# Nanobody design against a Bordetella antibiotic biosynthesis monooxygenase

The target is an antibiotic biosynthesis monooxygenase from Bordetella, possibly a single domain of it.

Target sequence: MALHVIASFAARPESFKQVRELLISLIEPIRQDPGCIQCDLVTSADRPLELLFVEQWRGAPELERHLADPGIASVVQQAAPMLARPFSLERFTPVG

Starting nanobody, numbered sequentially along the chain: EVQLVESGGGLVQAGGSLRLSCVASGITISGILMAWYRQPPGNERDWVATILLGNTFYADSVKGRFTVSRDNAKNTLYLQMNSLEPEDTATYYCWDSQHKIWGQGTLVTVSS

In silico complex, binder last:
């Protein structure tokens, strides 16, 4: 069953450009992962310094392998000191 | 309900060690990105360490001295703090990235 994910990076104002560029670099590698059904990077209309990955994965094992990837780990480490609020990653099951 | 409860803080001499615990209830933390943050007196919360699926990451200021780990059987996150310095004085918090909750914090005071 497909797994929906929202990962949030709420950047500090002075770091927004750096965080955005860092996250943009992940879009194509994530889309090329065979477990990835969908990956979009969006900004919040109501919180413009918040960058969100909106993703769909084929299943939990595929997501877990992705999260264990060294490239993802590197981005999380680089982003962490630049965030105004901590990184979050919420998992959802579709209702409709 | 999901709760995180930190413990293990206290007063310690510079050069000493402490081990902090963060016990989770209402959820299983084994697959969740968990982190430690600290808030020095009069300052914002600063990132300390992150653990995700066996990968660990550290702020430059604590690298080599602090170790984050997780015991899935006890549903507990740990922070082993060695070679403590006075600038490590802070309230330490654990963070659950999936449920977006903090623990209550545990105070660490490092005396010179």
């Amino acid at each position: 069953m497909a797994l929906h994910v929202i990962a949030s990076f709420a950047a500090r104002p002075e770091s927004f450009k750096q965080v955005r560029e860092l996250l943009i670099s992940l879009i194509e590698p994530i889309r090329q992962d065979p477990g990835c059904i969908q990956c979009d990077l969006v900004t919040s209309a109501d919180r413009p310094l918040e960058l969100l990955f909106v993703e769909q994965w084929r299943g939990a094992p595929e997501l877990e392998r992705h999260l264990a990837d060294p490239g993802i780990a590197s981005v999380v480490q680089q982003a962490a000191p630049m965030l105004a609020r901590p990184f979050s990653l919420e998992r959802f099951t579709p209702v409709g | 309900e999901v709760q995180l409860v930190e413990s293990g803080g206290g007063l310690v001499q510079a050069g000493g060690s402490l081990r902090l615990s963060c016990v989770a209830s209402g959820i299983t933390i084994s697959g969740i990105l968990m982190a430690w943050y600290r808030q020095p007196p009069g300052n914002e919360r600063d990132w300390v360490a992150t653990i995700l699926l066996g990968n660990t990451f550290y702020a430059d200021s604590v690298k080599g001295r602090f170790t984050v780990s997780r015991d899935n059987a006890k549903n507990t996150l740990y922070l082993q703090m060695n070679s403590l310095e006075p600038e490590d004085t802070a309230t330490y918090y654990c963070w659950d990235s999936q449920h977006k909750i903090w623990g209550q914090g545990t105070l660490v005071t490092v005396s010179s």

All structures and effects on binding here are computational predictions, not measurements.

## CDR3 and the target strand

Trial 1, S97R, is predicted to diminish binding sharply. The binder's S97 lies against target F87 and S88 and forms a backbone-to-backbone hydrogen bond with L89. With arginine, the nanobody has no reliable placement. Backbones this close probably leave little room for a long side chain.

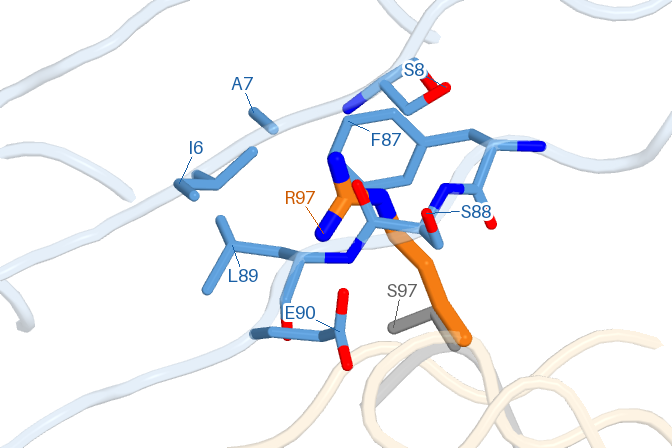
S97R laid onto the earlier design's pose near target F87, S88, L89 and E90, with the old side chain in gray, the new one in orange and target residues in blue. Here and below, any dashes link polar atoms that lie close in one sampled model; the text goes by what most predictions agree on, which may be fewer bonds.

## CDR2 and the target helices

Trial 2, T50D, underperforms badly in silico. T50 has no steady target contact in the starting design, yet aspartate leaves the binding mode unresolved. Lost contacts cannot explain this, though a charge may be costly beside a largely nonpolar surface.

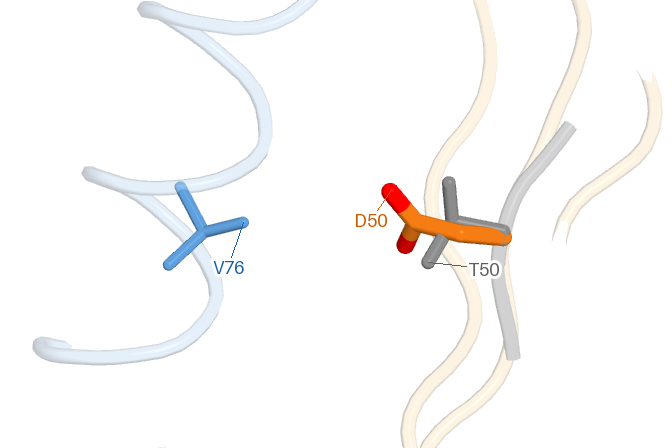
T50D near target V76.

In trial 3, L53R, the modelled interaction gets much weaker. L53 rests on helical target residues E64, L67 and A68. Arginine could in principle pair with E64, but no dependable complex emerges, suggesting that leucine's compact, nonpolar shape matters more.

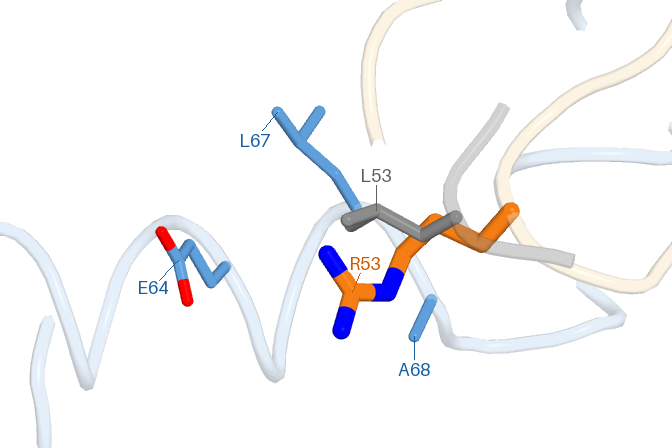
L53R beside target E64, L67 and A68.

Trial 4, S30D+N55A, is predicted to boost binding and becomes the current lead. In CDR1, D30 grazes target R91, whereas serine had no steady partner. In CDR2, N55 gives up a hydrogen bond to the backbone of target A68, and alanine settles against L67.

Other contacts shift too. The binder's L33 gains target L89, W47 trades P81 for V76 and F87, L53 leaves A68, and F57 leaves Q77. Better nonpolar packing may outweigh the lost bond, but this trial does not separate the two mutations.

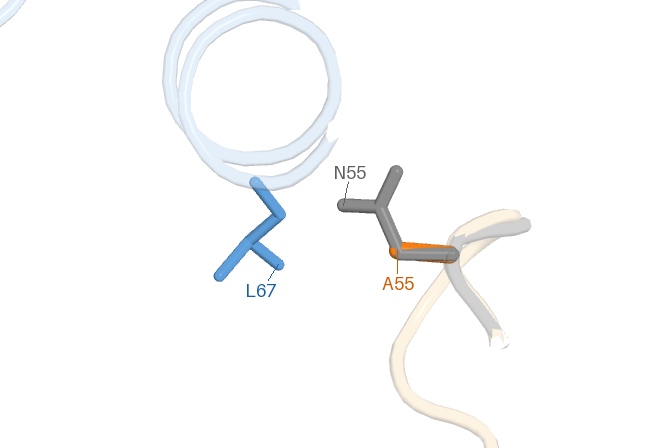
N55A beside target L67, with the old binder laid onto the new pose.

## Around target P86 to L89

Trial 5, T50F+W95A, falls far below the current lead in silico. In the lead, T50 touches target F87 and W95 covers P86, while the variant has no credible pose. Phenylalanine may crowd the interface, and alanine removes a broad ring well suited to packing on proline. Either could be responsible.

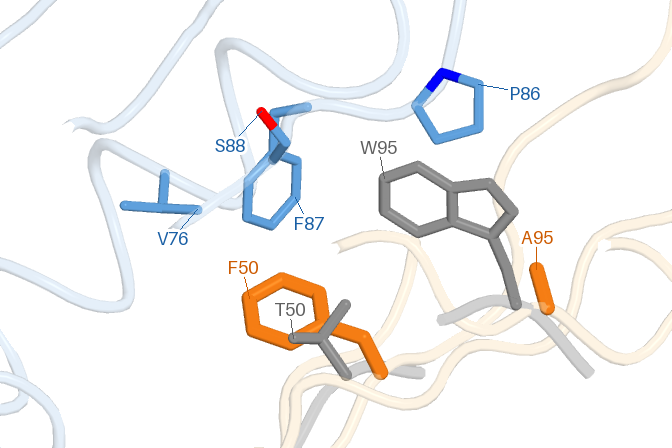
T50F+W95A among target V76, P86, F87 and S88.

With G54S+S97N in trial 6, the modelled interaction is far weaker. G54 had made a backbone hydrogen bond to target E64, and S97 had contacted S88 and bonded to the backbone of L89. The variant finds no convincing placement. This second failure with a larger residue at 97 fits a tight site, although G54S could contribute.

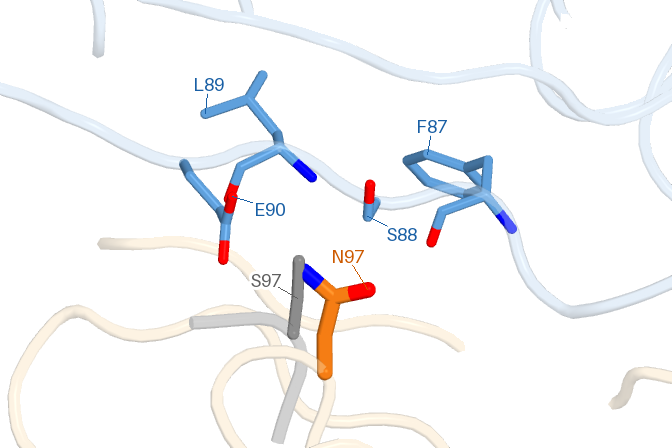
S97N beside target F87, S88, L89 and E90.

## CDR1 and the CDR2 packing surface

Trial 7, D30E+F57Y, is predicted to diminish binding. E30 loses aspartate's light touch on target R91. F57 had sat among target L67, I72, A73 and V76. Tyrosine keeps A73 and V76, adds Q77 and hydrogen-bonds to the L67 backbone, but no longer packs against L67 or I72.

Meanwhile the binder's W47 swaps V76 and F87 for P81, L53 loses A60, and L33 gains S88. The new hydrogen bond does not seem to offset the combined changes.

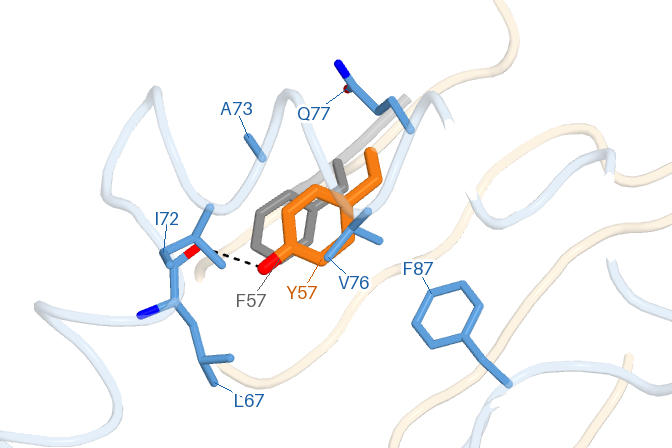
F57Y among target L67, I72, A73, V76, Q77 and F87.

Trial 8, I32L+L52V, outperforms the current lead in silico, and both mutations carry forward. Position 32 only brushes target R91, before and after. V52 keeps target L67 but no longer reaches L89, while the binder's L33 gains S88. The smaller valine may let the loops seat better, though neither mutation is tested alone.

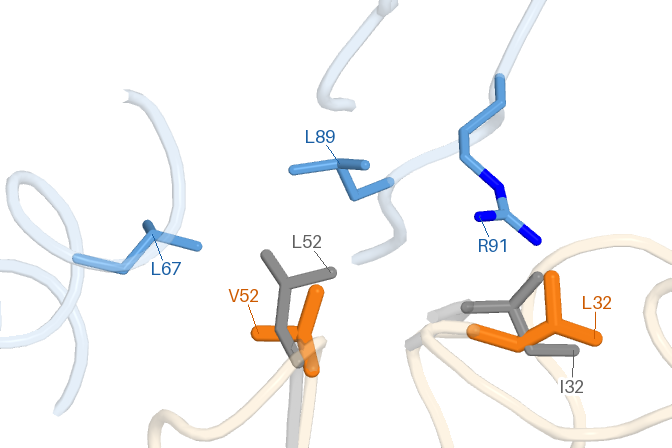
L52V and I32L near target L67, L89 and R91.

## The CDR3 tip

In trial 9, H99Y, the modelled interaction gets stronger, making this variant the current lead. Neither histidine nor tyrosine holds a steady target contact. Elsewhere, the binder's L53 gains target R91, W47 loses F87, and Q98 loses both its packing on E90 and its hydrogen bond to the R91 backbone. These changes do not explain the gain, which may come indirectly from loop shape.

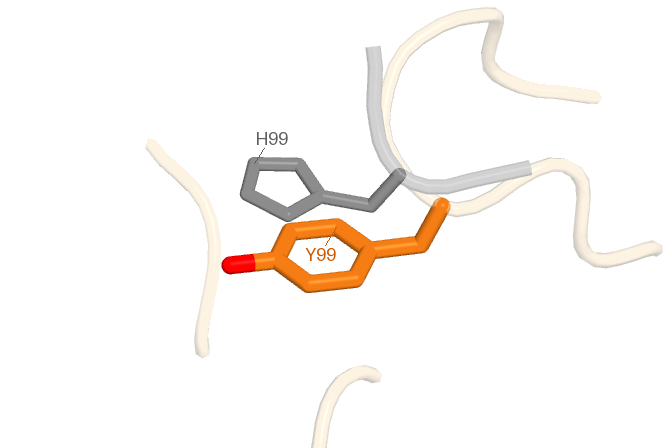
H99Y, with no target residue close enough to be drawn.

## The rim near target E64, E90 and R91

Trial 10, G54K, leaves predicted binding about the same, so the lead stands. Glycine's backbone hydrogen bond to target E64 gives way to a glancing contact, with no salt bridge despite the opposite charges. The binder also loses V52's packing on L67, S97's bond to L89 and K100's salt bridge with E90. The contacts do not show why these losses cost so little.

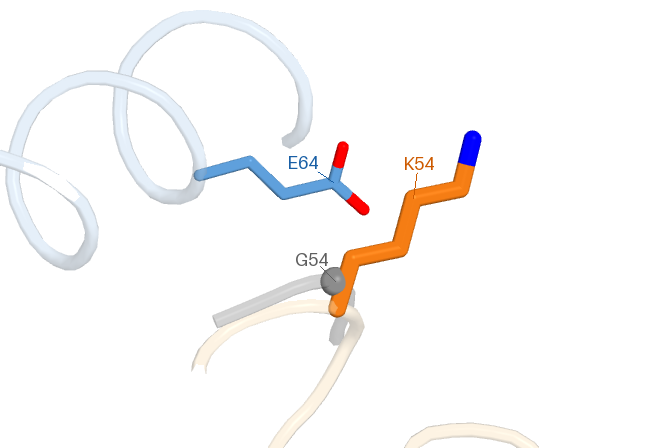
G54K beside target E64.

Trial 11, F57Y+K100E, performs on a par with the current lead in silico and is not kept. Y57 again trades packing on target L67 and I72 for a bond to the L67 backbone, and touches A73, V76, Q77 and F87. E100 cannot pair with target E90 as lysine did. The binder's V52 regains L89, while G54 and S97 lose their hydrogen bonds.

The salt bridge thus looks dispensable, unless tyrosine compensates for it. The result also cautions against blaming trial 7 on F57Y alone.

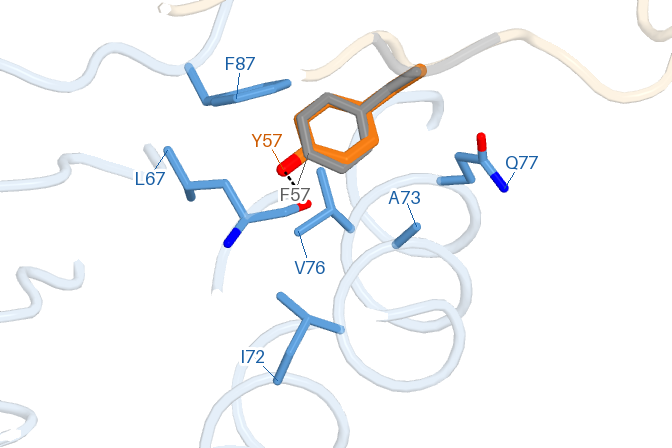
F57Y near target L67, I72, A73, V76, Q77 and F87.

Trial 12, G31D+G54A, underperforms in silico. G31 had lightly touched target R91, but aspartate makes no steady contact despite its complementary charge. A54 keeps the backbone bond to target E64 and adds packing there, while the binder's L53 moves from R91 to A60. Since position 54 tolerates lysine, G31D is the likelier cause.

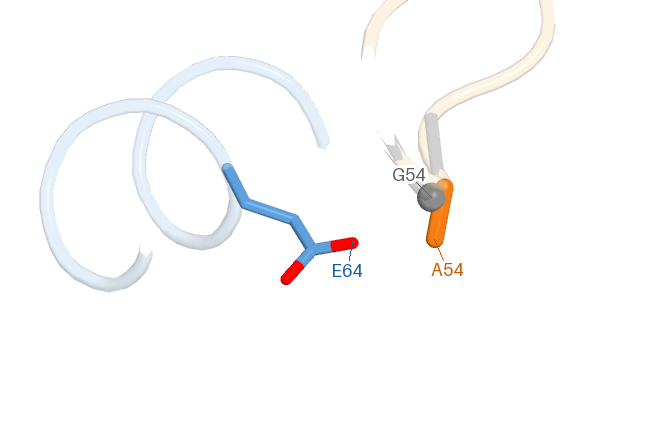
G54A beside target E64.

## The patch around target F87

Trial 13, L33F+T50M, is predicted to diminish binding severely. F33 retains leucine's contacts with target F87, S88 and L89. M50 keeps F87 and adds V76, and the binder's L32 gains L89, E90 and R91. These added contacts do not account for the drop. Two enlarged side chains around F87 may strain the fit, and every variant that replaces T50 fares much worse.

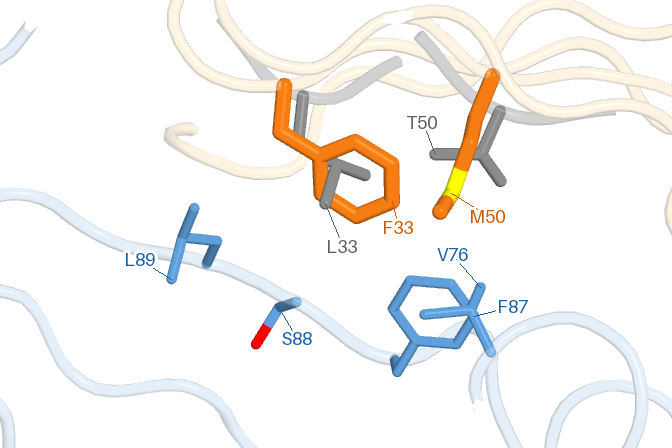
L33F+T50M among target V76, F87, S88 and L89.

## The CDR1 and CDR2 edges

In trial 14, D30S+G54K, the modelled interaction is essentially unchanged, and the lead stays. S30 skims target R91 as aspartate did, and the binder's G31 gains a backbone hydrogen bond to it. K54 again gives up the bond to target E64, while V52 loses L67 and S97 its bond to L89.

Because G54K alone is also neutral, the charge at 30 appears to matter little. This hints that N55A contributed more in trial 4.

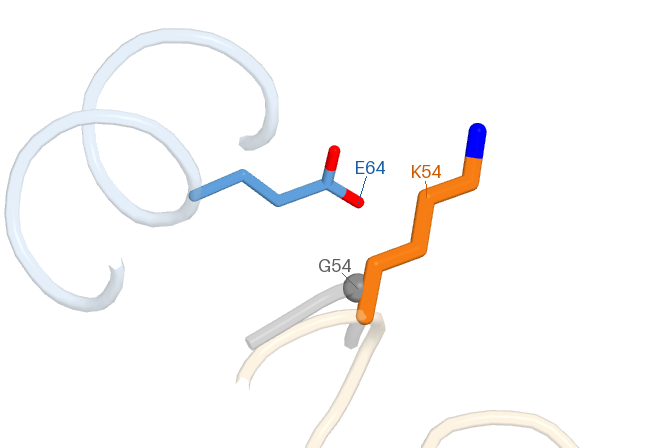
G54K next to target E64.

Trial 15, G31Y, is predicted to diminish binding. Tyrosine loses glycine's faint contact with target R91, and the binder's L53 shifts from R91 to A60, just as in trial 12. The same response with two very different side chains suggests that CDR1 benefits from glycine's small size or backbone freedom.

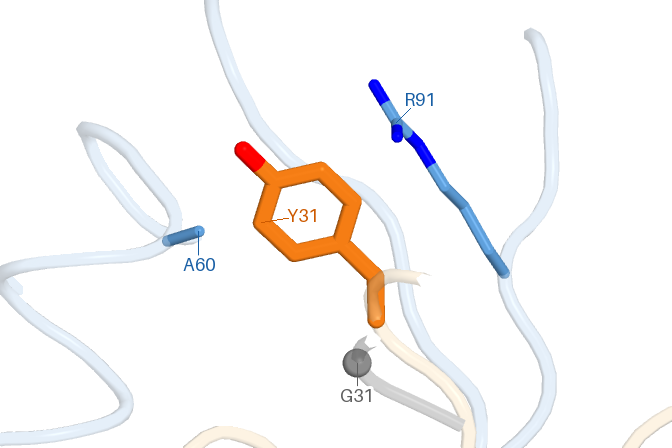
G31Y near target A60 and R91.

## The nonpolar core

Trial 16, L33K+F57W, underperforms by a wide margin in silico. L33 had covered target F87, S88 and L89, and F57 had covered L67, I72, A73 and V76. The variant has no well-defined binding mode. Lysine puts a charge into a mostly hydrophobic patch and tryptophan may be too bulky, but their effects cannot be separated.

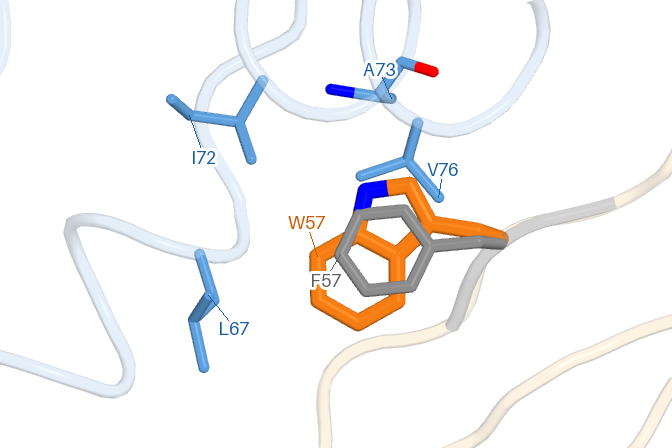
F57W laid onto the earlier design's pose near target L67, I72, A73 and V76.

## The whole interface

The best design comes from trial 9 and carries S30D+I32L+L52V+N55A+H99Y. It is predicted to bind far better than the starting nanobody, with a confidently modelled interface.

Final sequence: EVQLVESGGGLVQAGGSLRLSCVASGITIDGLLMAWYRQPPGNERDWVATIVLGATFYADSVKGRFTVSRDNAKNTLYLQMNSLEPEDTATYYCWDSQYKIWGQGTLVTVSS

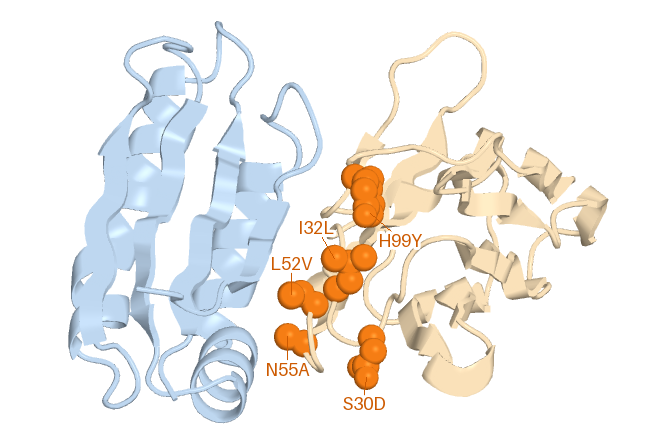
The final complex, with the target in pale blue, the binder in pale orange and side chains that differ from the start as orange spheres.

The predictions favor close, mostly nonpolar packing on two target surfaces. On the helices, binder V52, A55 and F57 gather around L67, L53 lies on L63 and E64, and W47 covers V76, Q77 and A80. Along the loop and strand from target P86 to L89, the aromatic Y37, W95 and W102 surround P86, while L33 and T50 meet F87. The small S97 bonds to the L89 backbone.

At the edges, the predictions favor glycine at binder position 31 and tyrosine at 99, although the latter has no steady target contact. Binder D30, G54 and the K100 salt bridge with target E90 appear more negotiable.

They disfavor a charge at binder position 50 or 53 and probably at 33, larger residues at 97, and added bulk at 33 and 50. Removing the W95 ring and enlarging F57 to tryptophan are also suspect, though each is tried only in a pair. Placing an opposite charge near target E64 or R91 brings no clear predicted benefit by itself.